Designing a nanobody against ribonuclease VapC

The target was ribonuclease VapC from an Armatimonadota bacterium.

Target sequence: MSQNEFILDSYAMLVFLQKEPGYGRVEALLKRAMSGEVKLHISAINMAEVQYYVIRRGRDAAKILAALEALPFRVESADSYIPAAVELKAKYGIPLPDCFAAAVAQDLKCPLVTGDREFRKLGEAVTVEWLR

Starting nanobody, numbered sequentially along the chain: QVQLQESGGGLVQAGGSLRLSCAASGTLPSNSVMGWYRQAPGKEREFVAAIARRGKALYADSVKGRFTISRDNAKNTVYLQMNSLKPEDTAVYYCAVWRLDLSTFGVEDYWGQGTQVTVSS

The two are predicted to dock like this:
């Protein structure tokens, strides 16, 4: 089965940035996106979480933030997903930023790449590719 | 290997404008960022502005609204339009190209030799 679109959340990005277990899958997706083979999406809310992490580290924040802007992501606007994210929050009780990632995955009908166990609560509402 | 050639520095009175240019030789990866740092005497080098091949420009707070960064991808050239210059903008301005290396996870960068900008009061 050929899959050419994926959603990453902040967990996936931080796994990659910190070289934690599972980072190799994110690296592979980024390389394929660089070549145009796949399309990668991230909610603006989850990108903000990544940016917050970078700023808190202090050193070279501007340089790293600019390098993140150069990565081949479609950053999905938060505004258009608010109703869906709120419904997911009300139904499943997972953290609101996770609800935005799930809302994008539902809308685009493509896998969410994450290792955040909160997403287990969604069951089959979202297809998850687990990073472990 | 990337080599960077800066131009456009000089002496200008406060309130004036200058436009810096920086041409990169060689092939730049699609995830490359071009940008500018500056270093005043006795101070550490500081970020000024950056622009990716795609995406928005990023600016230091001290230059927002006064400086505009732009990029000509066909010429591998980055520009810094500096308006409303102040004496505190006096520094050596360095062009840089960098990227996040997806395999090593390090920041790989290349630097120009610098061009002097002097803003007299």
């Amino acid at each position: 089965m050929s899959q050419n679109e994926f959603i990453l959340d902040s967990y996936a990005m931080l796994v990659f940035l910190q070289k934690e277990p599972g980072y190799g899958r994110v690296e592979a997706l980024l390389k394929r996106a660089m070549s145009g083979e796949v399309k990668l999406h991230i909610s603006a809310i989850n990108m903000a979480e990544v940016q917050y992490y970078v700023i808190r580290r202090g050193r070279d924040a501007a340089k790293i933030l600019a390098a993140l802007e150069a990565l081949p992501f479609r950053v999905e606007s938060a505004d258009s997903y608010i109703p869906a994210a709120v419904e997911l929050k009300a139904k499943y009780g997972i953290p609101l930023p996770d609800c935005f990632a799930a809302a994008v995955a539902q809308d685009l009908k493509c896998p969410l790449v994450t290792g955040d166990r909160e997403f287990r609560k969604l069951g089959e509402a979202v297809t998850v590719e687990w990073l472990r | 290997q990337v080599q960077l050639q800066e131009s456009g520095g000089g002496l200008v009175q406060a309130g004036g404008s200058l436009r810096l240019s920086c041409a990169a030789s060689g092939t730049l990866p699609s995830n490359s960022v071009m940008g500018w740092y500056r270093q005043a005497p006795g101070k550490e080098r500081e970020f000024v502005a950056a622009i990716a091949r795609r995406g928005k420009a990023l600016y230091a707070d001290s230059v927002k609204g006064r400086f505009t960064i732009s990029r000509d991808n066909a010429k591998n050239t980055v520009y810094l339009q500096m308006n409303s210059l102040k004496p505190e903008d006096t520094a050596v301005y360095y062009c840089a190209v960098w990227r996040l290396d997806l395999s090593t996870f390090g920041v790989e960068d290349y630097w120009g030799q610098g061009t002097q900008v002097t803003v007299s009061s």

All structures and binding effects described here were inferred by computation, not observed in an experiment.

The first design, S32T/A52G/L58F/W98L, was predicted to bind far worse than the start. In the starting nanobody, Trp98 in CDR3 hydrogen-bonded to the backbone of target Lys63, while Ala52 and Leu58 in CDR2 rested against target Ala62, Ala66 and Ala70. The mutant could not be placed reliably. Leucine lacks tryptophan's ring NH, a plausible cause, though three other residues changed too. The start remained the incumbent, the design to beat.

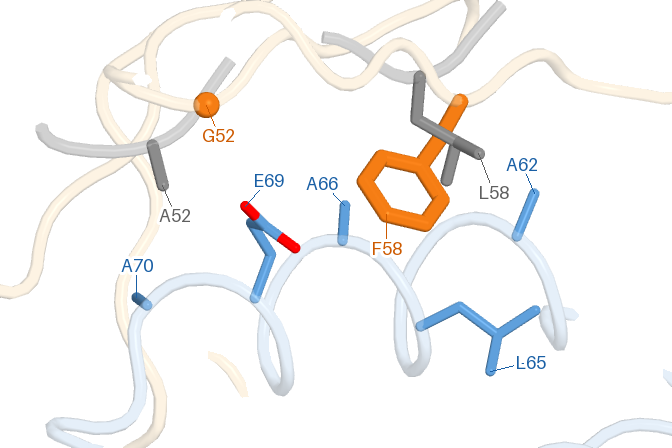
L58F and A52G near target Ala62, Ala66 and Ala70, with old side chains gray, new ones orange and target residues blue. Only one of the repeated predictions is pictured each time, with dashes for its possible hydrogen bonds; the discussion ignores those that don't recur across predictions.

A52T/V107I was predicted to bind better and became the incumbent. Thr52 kept alanine's contact with target Ala70 and also reached Glu69, as did the binder's Lys56. In CDR3, Ile107 lay against target Lys63 just as valine had. Fuller coverage of the helix by CDR2 may explain the gain, but the mutations were not separated.

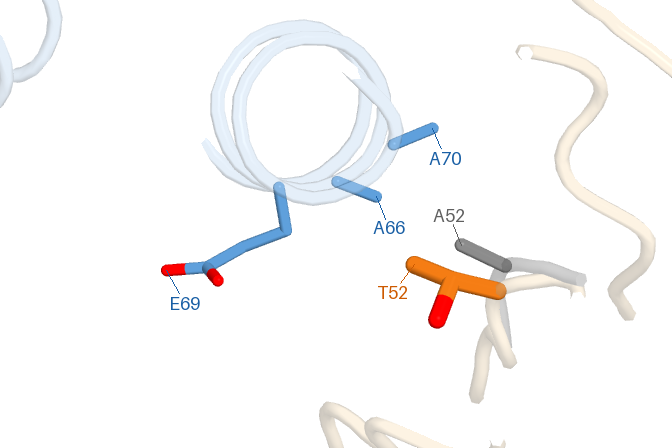
A52T beside target Ala66, Glu69 and Ala70.

Adding S30G/F105P gave a design predicted to bind better again, and both mutations were kept. Position 30 in CDR1 only grazed the target before and after, and Pro105 in CDR3 met the same target residues as phenylalanine: Phe16, Lys19 and Tyr23. The contacts did not explain the gain, although proline may have stiffened the loop in a useful shape.

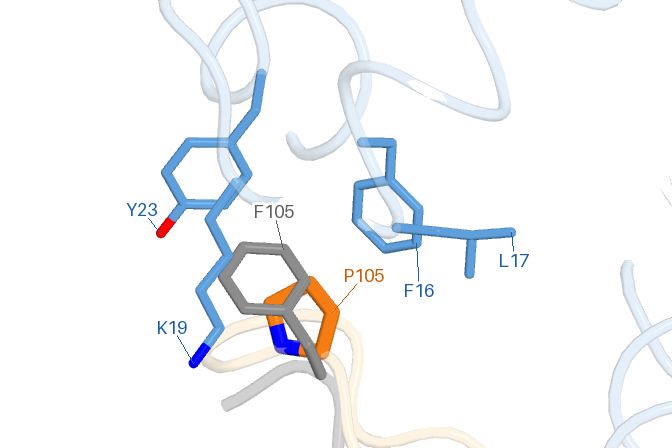
F105P with target Phe16, Leu17, Lys19 and Tyr23.

G30M/R54V/L102W/T104S was predicted to bind far worse than the incumbent. Arg54 in CDR2 had hydrogen-bonded to the backbone of target Glu69 and Leu71, which valine's side chain cannot do. In CDR3, Trp102 spread beyond leucine's site on target Phe16, Leu30 and Lys31 to Glu27 and Met34, while neighboring Ser103 lost its hydrogen bond to Lys31. The bulky ring may have displaced the loop.

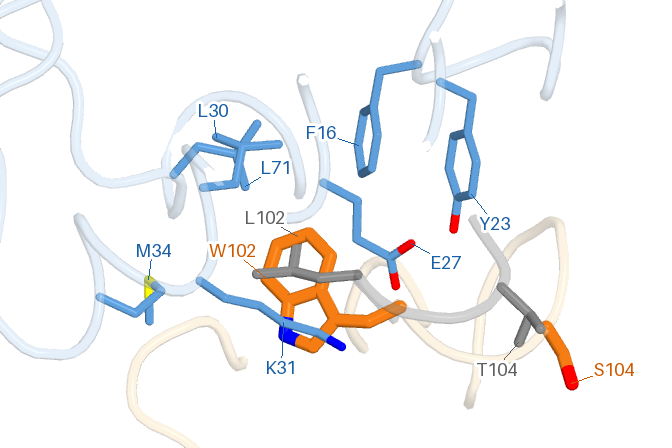
L102W and T104S near target Phe16, Glu27, Leu30, Lys31 and Met34.

With W98Q/P105F, the nanobody was also predicted to bind far worse, and the model found no dependable binding mode. Phe105 had been compatible with binding in earlier models, so suspicion fell on Gln98. Glutamine can donate a hydrogen bond, but it offers no broad ring to lay against target Lys63.

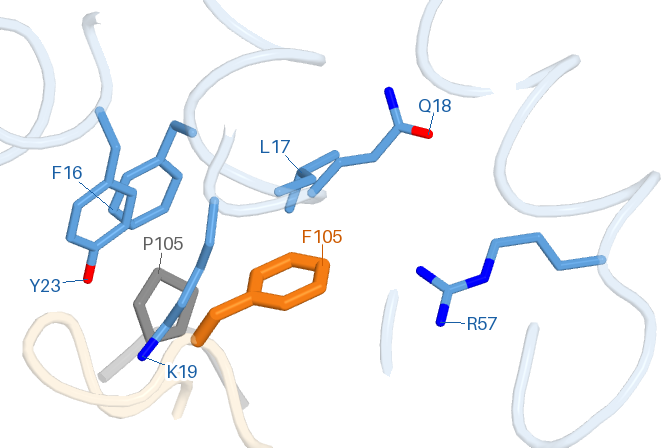
P105F near target Phe16, Leu17, Lys19 and Tyr23.

The S32Y/L102M design was predicted to bind worse. Tyr32 in CDR1 lost serine's glancing contact with target Ala70. Met102 reached target Glu27 and Met34, but binder Ser103 lost its hydrogen bond to Lys31, and binder Arg54 its bond to Glu69. Wider coverage apparently did not make up for those polar contacts.

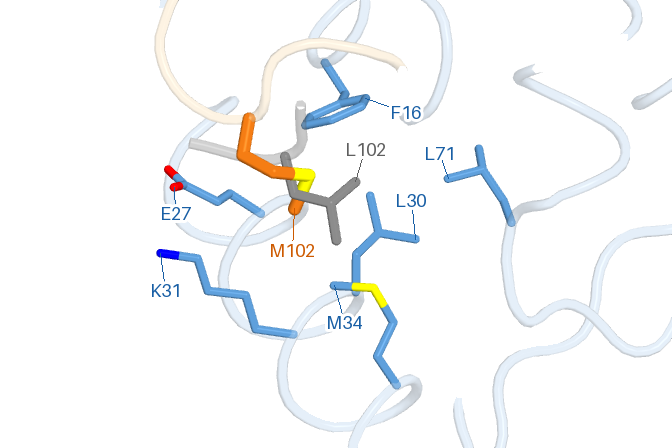
L102M among target Phe16, Glu27, Leu30, Lys31 and Met34.

A50L/S103V was predicted to bind far worse. Valine has no hydroxyl, so the hydrogen bond from position 103 to target Lys31 disappeared. Leu50 in CDR2 gained contacts with target Ala62 and Ala66, yet binder Thr52 came away from Glu69 and Ala70, as though the larger residue had propped the loop off the helix.

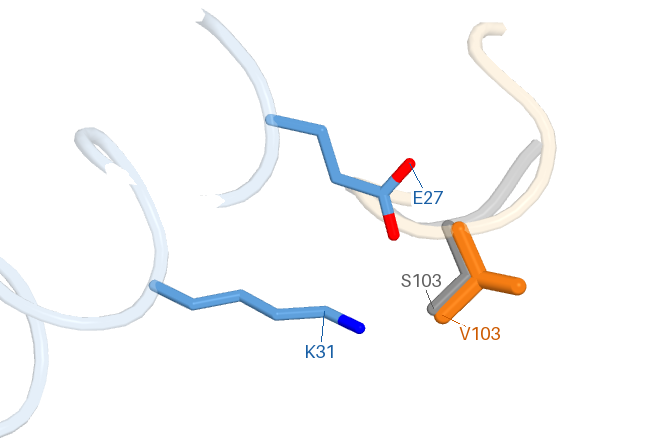
S103V next to target Glu27 and Lys31.

L58P/W98D, too, was predicted to bind far worse, with no trustworthy complex to inspect. Leu58 had covered target Leu65 and Ala66, and proline could have distorted its strand. Asp98 might in principle pair with target Lys63, but it would replace both the ring and the hydrogen-bond donor with a small charged group.

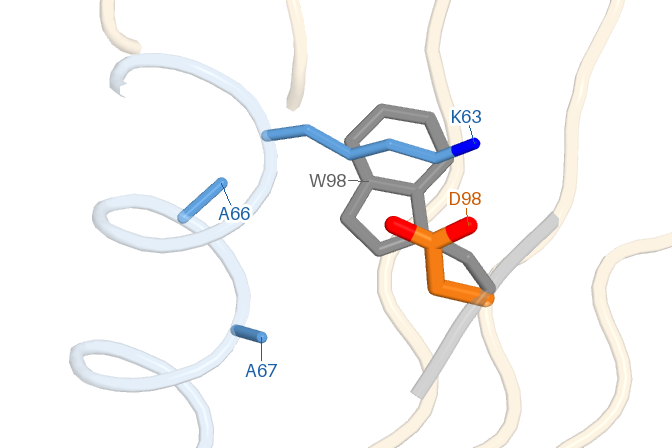
W98D, laid onto the earlier design's pose, near target Lys63, Ala66 and Ala67.

Next came N31F/K56Y, which was predicted to bind worse. Phe31 in CDR1 kept asparagine's contact with target Met34 but traded Ala70 for Pro72. Tyr56 still touched target Glu69, without lysine's complementary charge. Binder Leu58 slid from Leu65 and Ala66 to Ala62, suggesting that the aromatic rings shifted the fit.

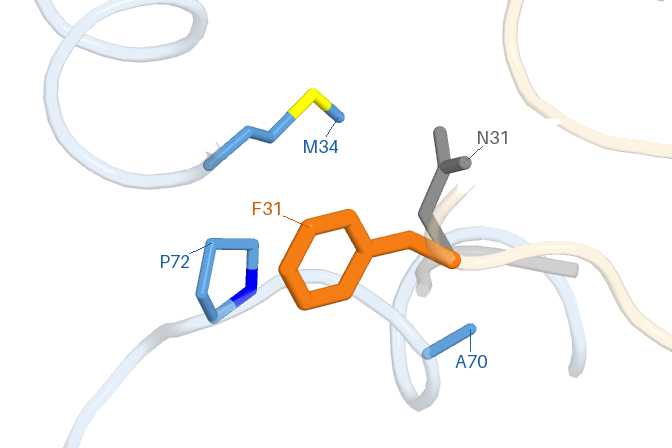
N31F beside target Met34, Ala70 and Pro72.

For T52R/L102I, the prediction was again worse binding. Arg52 formed a salt bridge and a backbone hydrogen bond with target Glu69, but binder Arg54 and Lys56 lost their contacts with it, so arginine may simply have displaced existing partners. Ile102 left target Lys31 while picking up Glu27, Met34 and Leu71.

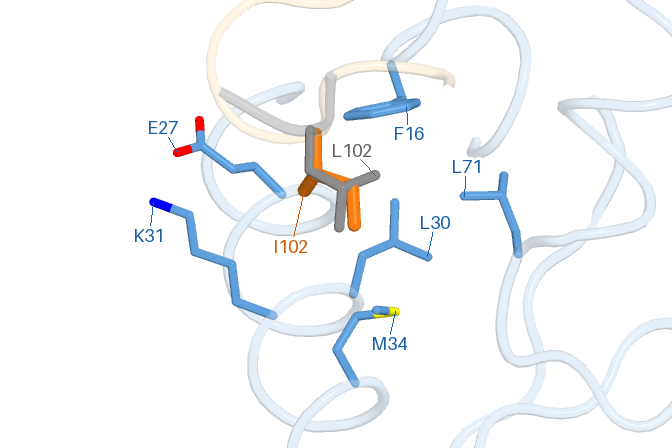
L102I among target Phe16, Glu27, Leu30, Lys31, Met34 and Leu71.

N31Y/P105F was predicted to bind worse. Tyr31 added a hydrogen bond to the backbone of target Met34 and a contact with Pro72, while Phe105 touched the same residues as proline. Elsewhere, binder Leu100 left Phe16 and Ser103 lost its bond to Lys31. The cost may have come from a less favorably seated CDR3.

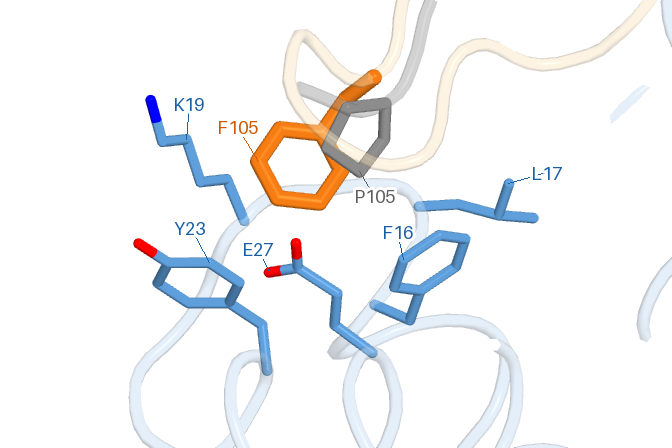
P105F with target Phe16, Leu17, Lys19, Tyr23 and Glu27.

S32D/R99W/L100I/G106E was predicted to bind better, and all four mutations entered the incumbent. In CDR3, Ile100 kept leucine's contacts with target Phe16 and Leu71 and exchanged Leu17 for Ala67 and Leu68, a nonpolar patch suited to a branched side chain. Binder Ser103 gained a hydrogen bond to Glu27. Asp32 only brushed the target, and Trp99 and Glu106 made no lasting contact, but indirect contributions could not be excluded.

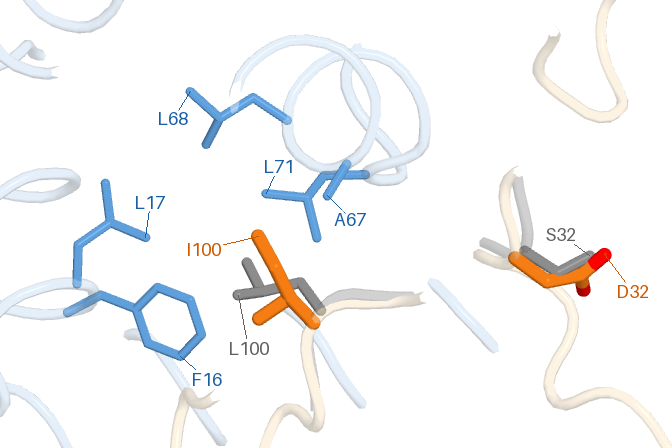
L100I and S32D, with target Phe16, Leu17, Ala67, Leu68 and Leu71.

The CDR2 mutations R54G/K56S/A57T/L58R were predicted to leave binding about the same, so the incumbent stayed. Gly54 gave up arginine's backbone hydrogen bonds, Ser56 only skimmed target Glu69, and Thr57 stayed off the target. Arg58, however, kept leucine's contact with target Leu65 and formed a salt bridge to Glu69, which may have offset the losses.

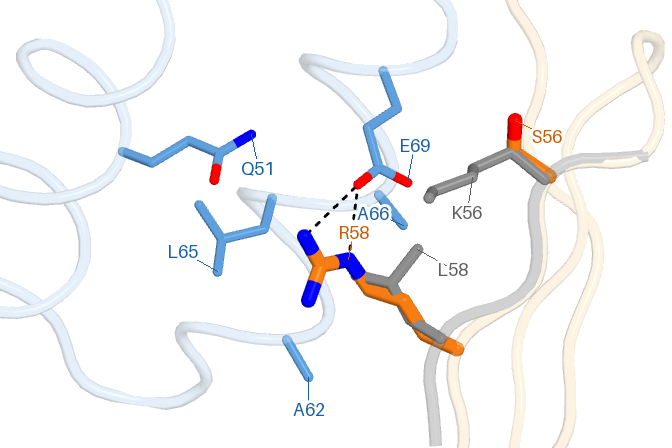
L58R and K56S near target Leu65, Ala66 and Glu69.

K56S/L102M/S103N/D109V was predicted to bind worse. Val109 in CDR3 lost aspartate's salt bridge to target Lys63, and Asn103 bonded to Lys31 alone, where serine had also held Glu27. A new hydrogen bond from Ser56 to target Glu69 and the reach of Met102 to Met34 and Leu71 seemingly did not compensate.

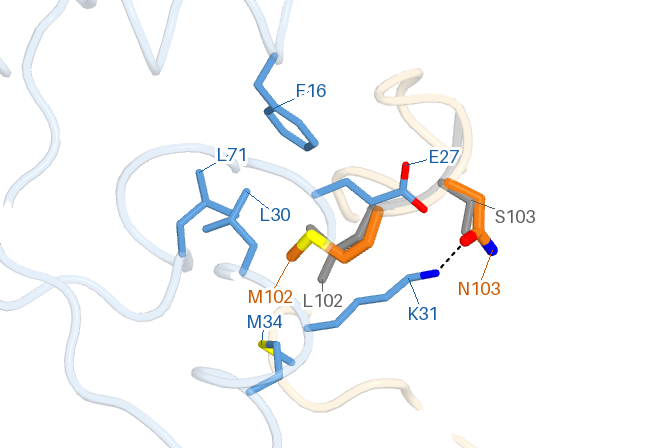
L102M and S103N near target Glu27, Leu30, Lys31, Met34 and Leu71.

D32E/L58M was predicted to bind about as well as the incumbent and was not kept. Glu32 remained an acid at the edge of the interface. Met58 held on to target Ala66 and exchanged Leu65 for Glu69, consistent with some tolerance for long, flexible side chains there.

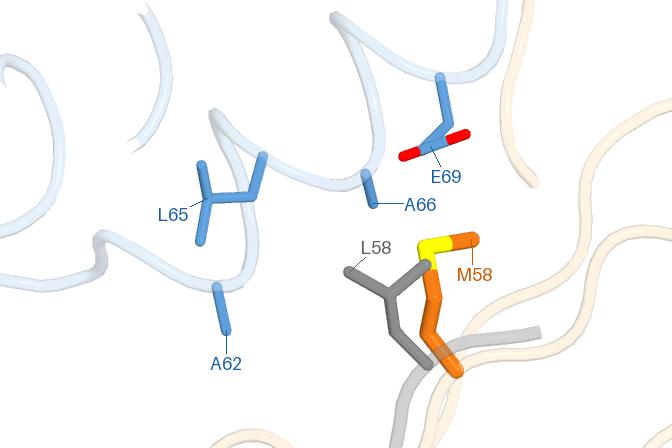
L58M beside target Ala62, Leu65, Ala66 and Glu69.

R54W/W98V was predicted to bind far worse. Trp54 lost arginine's hydrogen bonds to target Glu69 and Leu71, while Val98 still touched Lys63 but no longer bonded to its backbone. Framework Tyr37 also lost its hydrogen bond to target Asp60. Since Arg54 had been replaced once without a net cost, Trp98 looked like the more important loss.

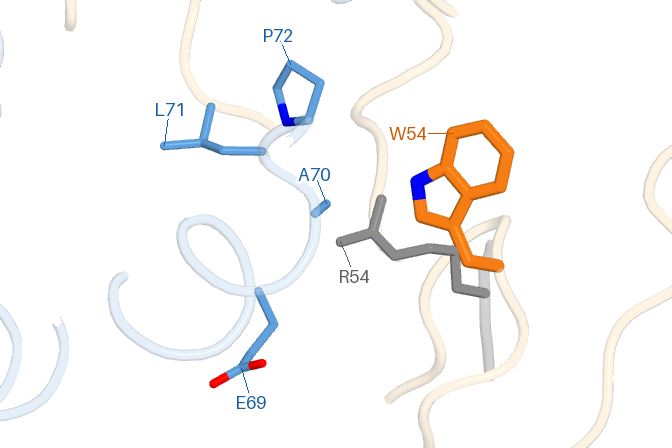
R54W near target Glu69, Ala70, Leu71 and Pro72.

The best design overall carried S30G/S32D/A52T/R99W/L100I/F105P/G106E/V107I. It had a confidently modelled interface and was predicted to bind far better than the start.

Final sequence: QVQLQESGGGLVQAGGSLRLSCAASGTLPGNDVMGWYRQAPGKEREFVAAITRRGKALYADSVKGRFTISRDNAKNTVYLQMNSLKPEDTAVYYCAVWWIDLSTPEIEDYWGQGTQVTVSS

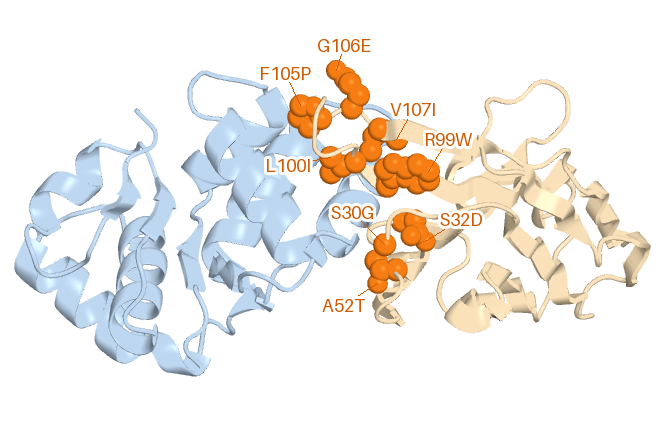
The final complex, with the target pale blue, the binder pale orange and side chains that differ from the start as orange spheres.

The predictions favored a CDR3 with Trp98 and Asp109 holding target Lys63, an aliphatic Ile100 on the patch around Phe16 and Leu71, and Leu102 against Leu30 and Lys31. They also favored a small hydroxyl at 103 to bond with Glu27 and Lys31, and proline at 105. In CDR2, the preferred arrangement was a small residue at 50, threonine at 52, and a positive charge near target Glu69, with some freedom at 58.

Above all, the predictions argued against replacing Trp98, as every design that did so was predicted to bind far worse. Designs with substitutions at 102 or 103, or aromatics at 31, also lost ground. Because mutations always came in groups, these preferences are inferences, but the models generally rewarded preserving CDR3's hydrogen bonds and salt bridge over adding bulk to touch more of the target.